# Side-chain substitutions in a minibinder against a Frigoribacterium PqqD family protein

The target, a PqqD family protein from Frigoribacterium: MTDGEGTGRGPGEGRVAPAAGGPGAPGGRGAPTVDGRLVVRVSPRVAVARDGDALVVAQLDRSALRRLEGTAAELWARLDGVAAVDDLVDASLADHPGADPAAVREQVAAFVDQLLAEGLVERAERA

The starting minibinder, 64 residues long: SSIRGIEDVPFMSPEDRRRTRAAILRFIRELRRELRRLPPASEAYRLTKRNIELFEEDAARLAA

Computed backbone of the complex, before any changes:
């Protein structure tokens, strides 16, 4: 009996990203305090299907599946391995002039952190 | 929210469900192509087959 193959997710957990950020790490859960200089790129193991302005994305090694709409789809389109989190925040504020800057930053950071946790994006070095 | 998992099916329109299901079926085809290239006794083969099964369950939920 091999416990590392496909069984690590347990029943009904394949849609949740259980592998990221172990509980109990010093400094909390590693949540929206993502470094503004962080650069990410879409994982090469992600498949994407466009549906108008929405996207369906799947991490093929983990069965993680998400439908991205609205602001999430806009942000996803900017994940090119060059734009840092700060650049994403600036772009989102430019696209949504009435938005609260602190709220936008928190939302962008949470979004990137969730994508990292689910293996949909990976860290990249800015050139 | 801007991000929806498959657990949000009750809140998806029939058109969104249909289009999402079509996307999943394409992803399954990609995985089946990879499966043919993997040694059948390998861990990668078993994990890929397991992932195909999970995506098939998602597609089935969206058809209902």
């Amino acid at each position: 009996m091999t416990d590392g193959e496909g069984t690590g997710r347990g029943p009904g957990e394949g849609r949740v990203a259980p592998a990221a950020g172990g509980p109990g790490a010093p400094g909390g859960r590693g949540a929206p305090t993502v470094d503004g200089r962080l650069v990410v790129r879409v994982s090469p193991r992600v498949a994407v299907a466009r549906d108008g302005d929405a996207l369906v994305v799947a991490q093929l090694d983990r069965s993680a599946l998400r439908r991205l709409e609205g602001t999430a789809a806009e942000l996803w389109a900017r994940l090119d391995g060059v734009a840092a989190v700060d650049d994403l925040v600036d772009a989102s504020l430019a696209d949504h002039p009435g938005a609260d800057p602190a709220a936008v930053r928190e939302q962008v950071a949470a979004f990137v952190d969730q994508l990292l946790a689910e293996g949909l994006v990976e860290r990249a070095e800015r050139a | 929210s801007s991000i929806r998992g498959i657990e949000d099916v009750p809140f998806m329109s029939p058109e969104d469900r249909r289009r999402t299901r079509a996307a999943i079926l394409r992803f399954i085809r990609e995985l089946r192509r990879e499966l043919r290239r993997l040694p059948p006794a390998s861990e990668a083969y078993r994990l890929t087959k397991r992932n195909i099964e999970l995506f098939e369950e998602d597609a089935a939920r969206l058809a209902a």

The site centred on the target's β-strands, where Ala47, Val48, Ala49, Val56, Ala58 and Leu65 formed a hydrophobic patch bordered by charged residues. The binder covered it with Phe27 from helix 2 and Phe55 from helix 3. Helix 3 also met the target loop running from Leu60 to Ser63, while the binder's N-terminal loop paired with the backbone of target Arg67 and Glu69.

All structures and outcomes here were computed from predicted interfaces, and none was measured. Each variant was built on the baseline, meaning the best design up to that point, and compared with it.

## Phe27Ile/Phe55Thr

The Phe27Ile/Phe55Thr variant underperformed the starting design in silico by a wide margin. Binder Phe27 had covered target Ala47, Val48, Ala49, Val56 and Ala58, while binder Phe55 had rested against target Ala58, Ser63 and Leu65. With both rings gone, the binder could not be placed reliably. Shorter, β-branched side chains probably cannot reach across such an alanine-rich surface, although the two losses were not separated.

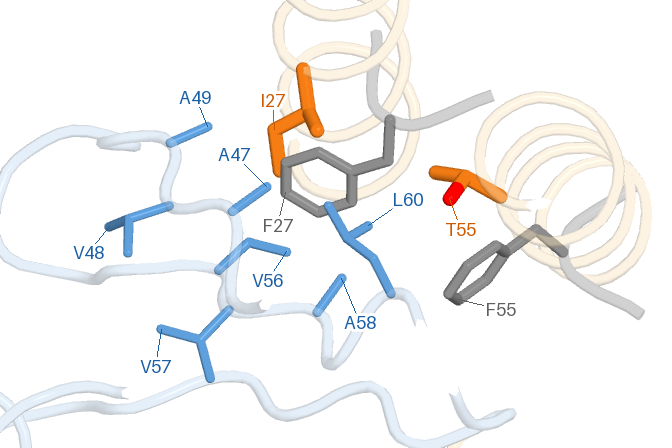
The Phe27Ile/Phe55Thr variant near target Ala47, Ala49, Val56 and Ala58, with the old side chain in gray, the new in orange and target residues in blue. The close-ups each come from a single predicted structure, whose polar contacts are dashed; the description keeps to bonds found in a majority of the models.

## Phe27Tyr/Glu34Gln

The calculation strongly disfavored Phe27Tyr/Glu34Gln. Both substitutions lay in binder helix 2: one added a hydroxyl to the ring on the hydrophobic patch, and the other removed the charge that had paired with target Arg45. No dependable binding mode emerged. Burying a polar group and giving up a salt bridge were both plausible costs.

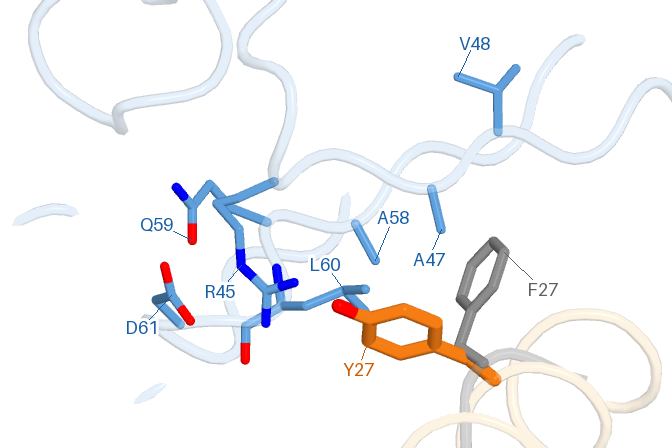
Phe27Tyr, overlaid on the baseline pose, with target Arg45, Ala47, Ala58 and Leu60.

## Asp16Tyr/Asn51Trp

Asp16Tyr/Asn51Trp was expected to be a much weaker binder. In helix 2, binder Asp16 had formed a salt bridge with target Arg67, despite lying near the target's acidic Asp51 and Glu69. In helix 3, binder Asn51 had hydrogen-bonded to the backbone of target Leu60 and Asp61. Large aromatics at these small polar positions left the complex without a trustworthy model, and either could have been responsible.

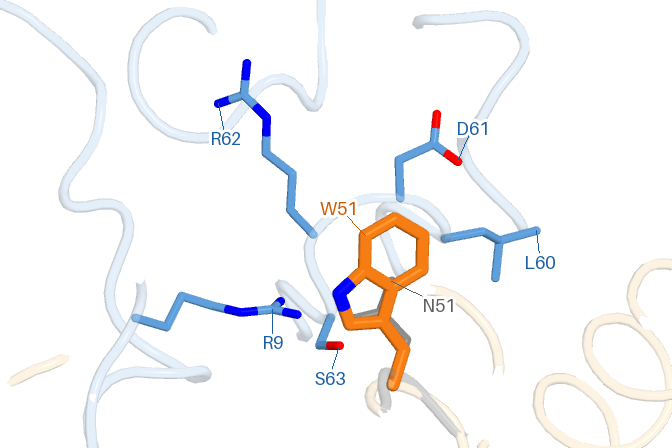
Asn51Trp, overlaid on the baseline pose, beside target Leu60, Asp61, Arg62 and Ser63.

## Ser2Thr/Phe55Met

Ser2Thr/Phe55Met was predicted to be very harmful. Binder Ser2 had made a main-chain hydrogen bond with target Glu69 and touched target Ala72, but the variant's placement was too uncertain to read new contacts. Threonine adds a branch next to the backbone, and methionine at binder position 55 trades a flat ring for a flexible chain. Losing the ring over target Ala58 and Leu65 may have mattered, but that change was not tested alone.

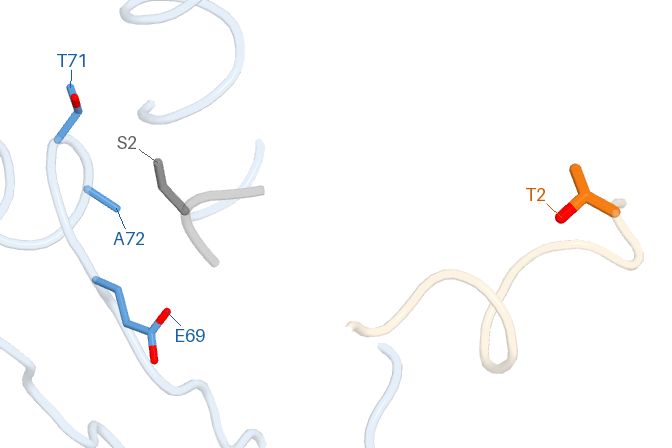
Ser2Thr, overlaid on the baseline pose, with target Glu69, Thr71 and Ala72.

## Glu30Asp/Leu54Asp

The Glu30Asp/Leu54Asp variant outperformed the starting design in silico by a wide margin and became the baseline. In helix 3, binder Leu54 had simply leaned against target Ser63. Aspartate kept that contact and added a hydrogen bond, as suits a carboxylate beside a serine. In helix 2, binder Glu30 had only grazed target Ala47 and Leu60, and the shorter Asp30 made no lasting contact.

The binder also shifted on the target. Its Asp58 lost a salt bridge to target Arg15, while its Arg61 was relieved of that same positive neighbour. The new hydrogen bond is an attractive explanation, but the gain belonged to both substitutions and the rearrangement together.

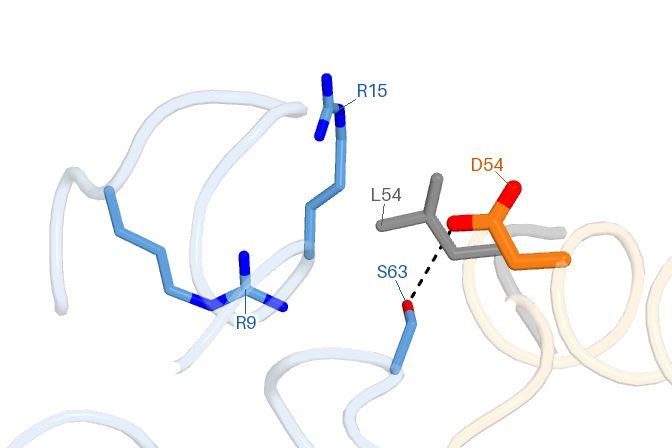
Leu54Asp with target Ser63, Arg9 and Arg15.

## Ser2Trp/Leu47Arg

Ser2Trp/Leu47Arg was disfavored by the calculation relative to the new baseline. Binder Trp2 spread over target Thr71, Ala72, Leu75, Gln107, Val108 and Phe111, but the main-chain hydrogen bond to target Glu69 disappeared, as did the contact between binder Ile6 and target Leu65. In helix 3, binder Arg47 just brushed target Asp61, where leucine had made no consistent contact. The added hydrophobic surface may not have repaid the disturbance around the N-terminal loop.

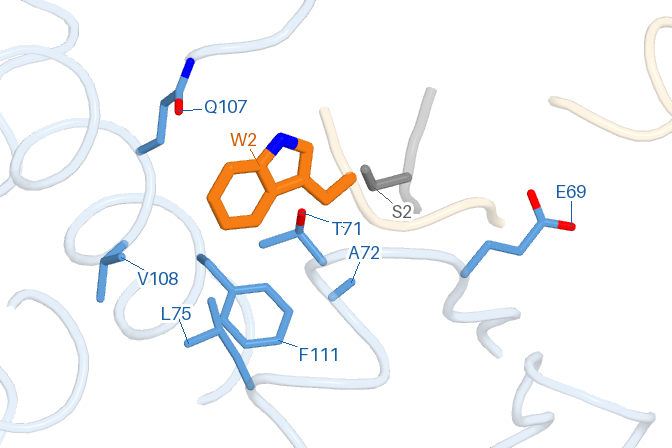
Ser2Trp among target Glu69, Thr71, Ala72, Leu75, Gln107, Val108 and Phe111.

## Asn51Trp

On its own, Asn51Trp was predicted to be severely harmful. In the baseline, binder Asn51 hydrogen-bonded to target Ser63 as well as to the backbone of target Leu60 and Asp61. With tryptophan, no convincing complex was obtained. A compact amide can both donate and accept hydrogen bonds along a loop, whereas an indole can only donate and was probably too bulky here.

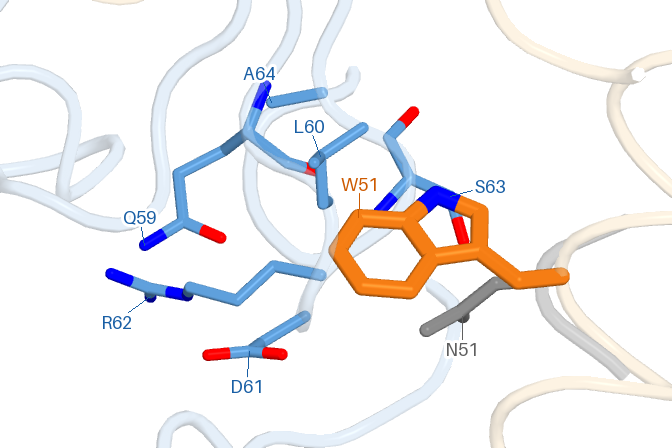
Asn51Trp, overlaid on the baseline pose, against target residues Gln59 to Ala64.

## Ile24Ala

Ile24Ala was expected to be a stronger binder, and it was carried forward with Asp30 and Asp54. This helix 2 position touched target Leu65 both before and after. Elsewhere, binder Asn51 gained contact with target Asp61, and binder Ile6 parted from target Leu65. The smaller side chain may have let the helices settle more comfortably, though the contacts alone did not explain the gain.

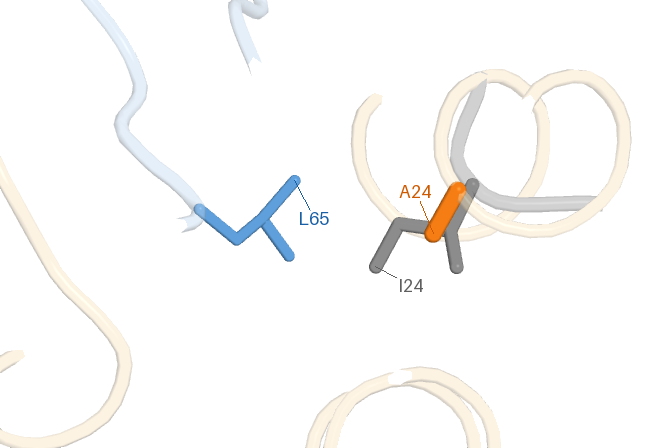
Ile24Ala next to target Leu65.

## Phe27Tyr

The single substitution Phe27Tyr badly underperformed the baseline in silico. Binder Phe27 by now touched target Leu65 in addition to its original partners, and adding a hydroxyl was enough to leave the binder with no reliable placement. Most likely the hydroxyl had too little room on this nonpolar patch, or no partner to compensate for the water it shed. That could also account for the Phe27Tyr/Glu34Gln result, leaving the importance of binder Glu34 unresolved.

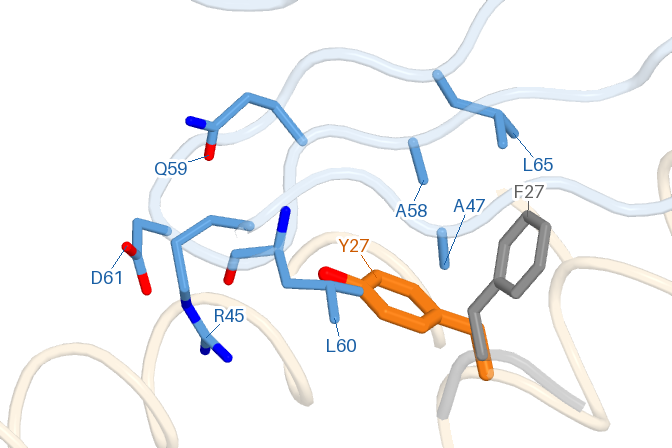
Phe27Tyr, overlaid on the baseline pose, near target Ala47, Ala58, Leu60 and Leu65.

## Arg26His

Arg26His was predicted to be harmless but offered no gain, so it was not kept. Binder Arg26, in helix 2, had made only glancing contact with target Ala49, and histidine made none that persisted. Although adjacent to binder Phe27, this position appeared to contribute little.

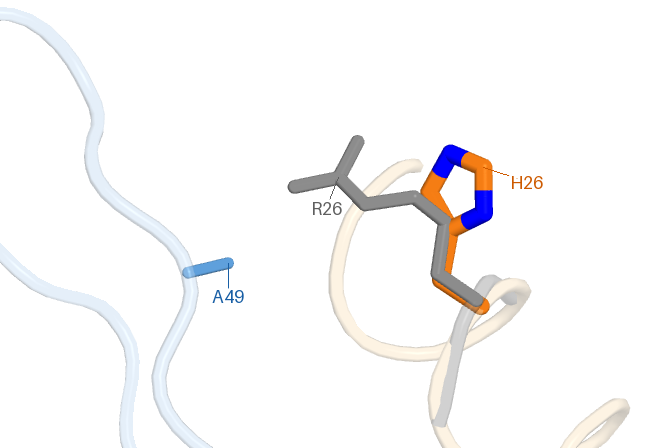
Arg26His near target Ala49.

## Arg4Tyr

The calculation neither favored nor disfavored Arg4Tyr, and the baseline stood. This binder loop residue exchanged its salt bridge with target Glu69 for a packing contact and retained its main-chain hydrogen bond to target Arg67. Binder Phe55 also lost touch with target Leu65. The backbone pairing seemed to matter more here than the charge.

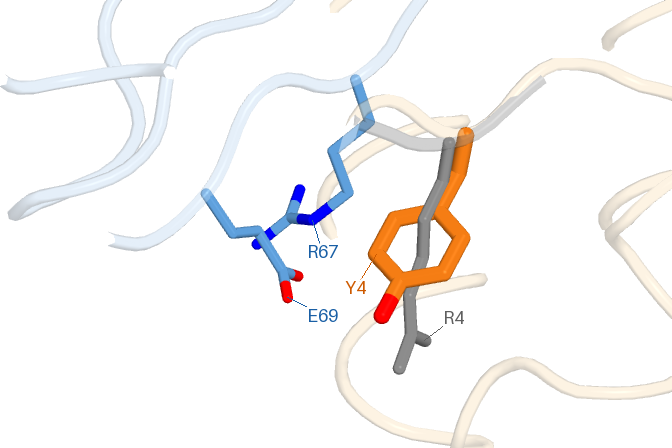
Arg4Tyr with target Arg67 and Glu69.

## Ser2Phe

Ser2Phe performed about as well as the baseline in silico and was not adopted. Binder Ser2 had been hydrogen-bonded to the backbone of target Ala72. Phenylalanine gave that up, but lay against target Glu69 and preserved the main-chain bond to it. A large side chain was therefore tolerated, perhaps because the backbone pairing survived, as it had not in Ser2Trp/Leu47Arg.

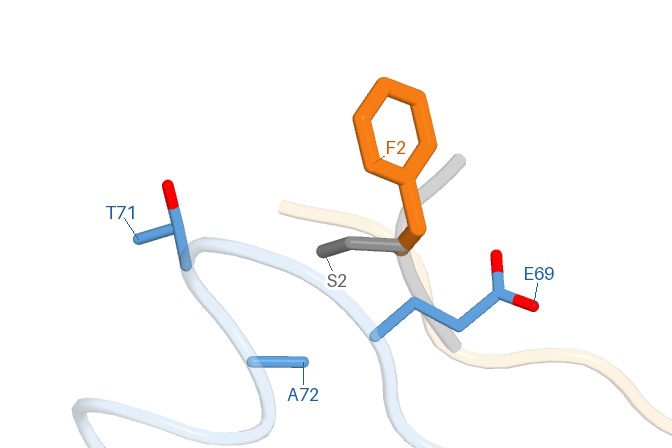
Ser2Phe with target Glu69, Thr71 and Ala72.

## Ile3Trp/Arg19Tyr

Ile3Trp/Arg19Tyr was expected to bind far more weakly. In the binder's loop, Ile3 had nestled against target Arg66, Leu68 and Gln114. Tryptophan kept the first two and reached target Phe111, Leu115, Glu118 and Leu120. In helix 2, binder Tyr19 touched target Arg50, Asp51 and Val56 and hydrogen-bonded to the Arg50 backbone, but arginine's salt bridge to target Asp51 was gone. Broader contact thus did not make a better design. The lost charge pair or strain from fitting the indole may have outweighed it.

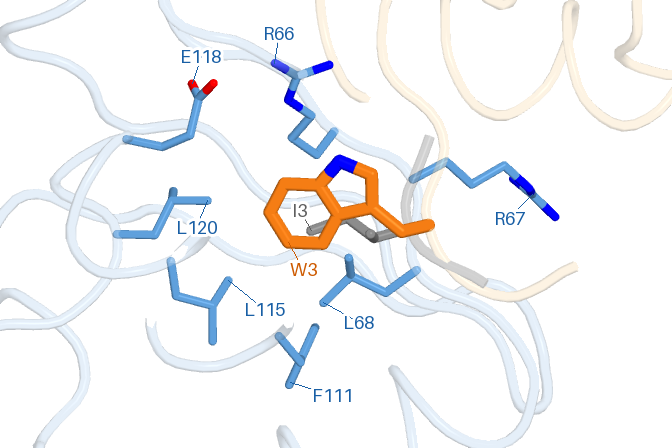
Ile3Trp, with the baseline binder overlaid on the new pose, among target Arg66, Leu68, Phe111, Leu115, Glu118 and Leu120.

## Arg4Leu/Arg61Met

Arg4Leu/Arg61Met was predicted to be neutral, leaving the baseline unchanged. Binder Leu4 lost the salt bridge to target Glu69 but lay along target Arg67 and held the main-chain bond to it, again suggesting that this charge was dispensable. Binder position 61, in helix 3, had no stable target contact with either side chain. Meanwhile, binder Asn51 moved its packing from target Asp61 to Ser63.

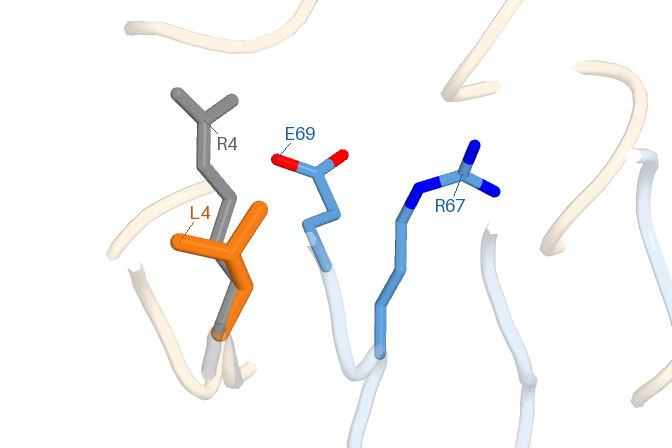
Arg4Leu, with the baseline binder overlaid on the new pose, beside target Arg67 and Glu69.

## Ser2Asn/Asp58Met

Ser2Asn/Asp58Met was heavily disfavored by the calculation. Binder Asn2 made none of serine's hydrogen bonds to target Glu69 and Ala72. In helix 3, binder Met58 only skimmed target Ala49 and Leu65, whereas aspartate had sat against that leucine. The whole binder moved, separating its Ile3 from target Gln114 and breaking the bond from its Asn51 to the target Asp61 backbone. Binder Asp16 did escape the like charge of target Asp51, but apparently this was too little compensation. Either substitution could have driven the shift.

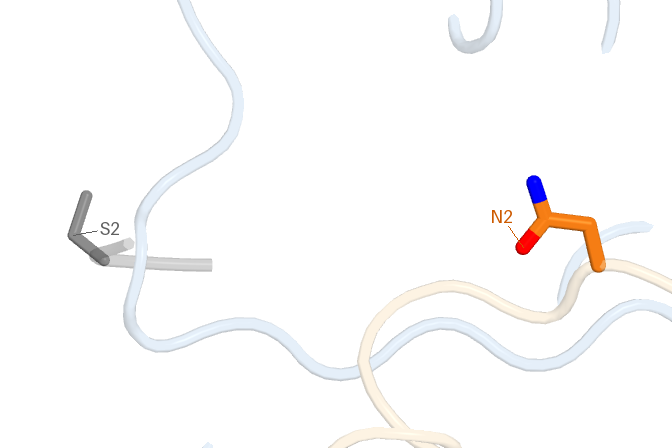
Ser2Asn, with the baseline binder overlaid on the new pose and no target residue near enough to draw.

## Asn51Tyr

Asn51Tyr underperformed the baseline in silico. Binder Tyr51 still hydrogen-bonded to the backbone of target Asp61 and touched both that residue and target Arg62, but the bond to the target Leu60 backbone was lost. As with tryptophan, an aromatic side chain seemed unable to match the fit of the small amide to this loop.

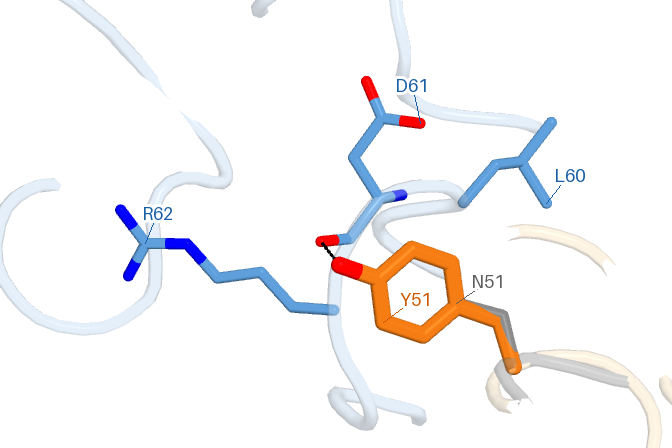
Asn51Tyr, with the baseline binder overlaid on the new pose, beside target Leu60, Asp61 and Arg62.

## Ile24Ala/Glu30Asp/Leu54Asp and what the target prefers

The best design overall carried Ile24Ala/Glu30Asp/Leu54Asp. Its interface was modelled with confidence, and it was expected to be a much stronger binder than the starting design.

Its sequence: SSIRGIEDVPFMSPEDRRRTRAAALRFIRDLRRELRRLPPASEAYRLTKRNIEDFEEDAARLAA

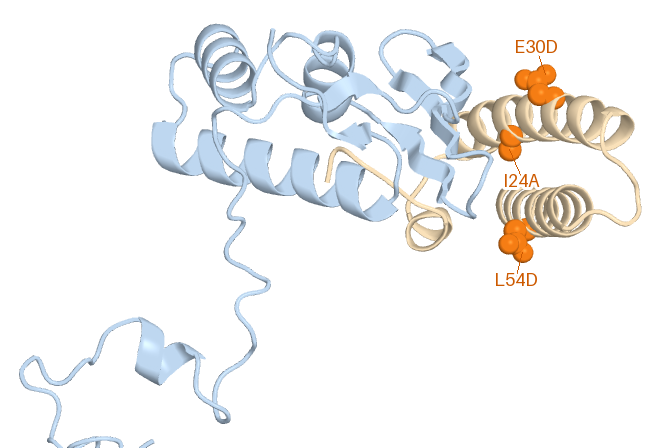
The whole final complex, with the target in pale blue, the binder in pale orange and the side chains that differ from the start as orange spheres.

The predictions favored phenylalanine at binder positions 27 and 55, over the target's hydrophobic strands. The case was clearest at 27, where even a hydroxyl was very costly, whereas 55 was changed only in pairs. At nearby binder position 24, alanine was preferred to isoleucine against target Leu65. Along the target's Leu60 to Ser63 loop, the calculation favored small hydrogen-bonding side chains: binder Asn51, and Asp54 as introduced together with Asp30.

The binder's N-terminal loop accepted different side chains at positions 2 and 4 when its backbone stayed paired with target Glu69 and Arg67, and binder positions 26 and 61 also tolerated the changes tried. Binder Ile3 against target Leu68, and binder Arg19 paired with target Asp51, were jointly preferred to aromatic replacements. The predictions argued against shrinking the central rings together, adding polarity at binder position 27, putting an aromatic at binder position 51, and giving up backbone hydrogen bonds for extra bulk.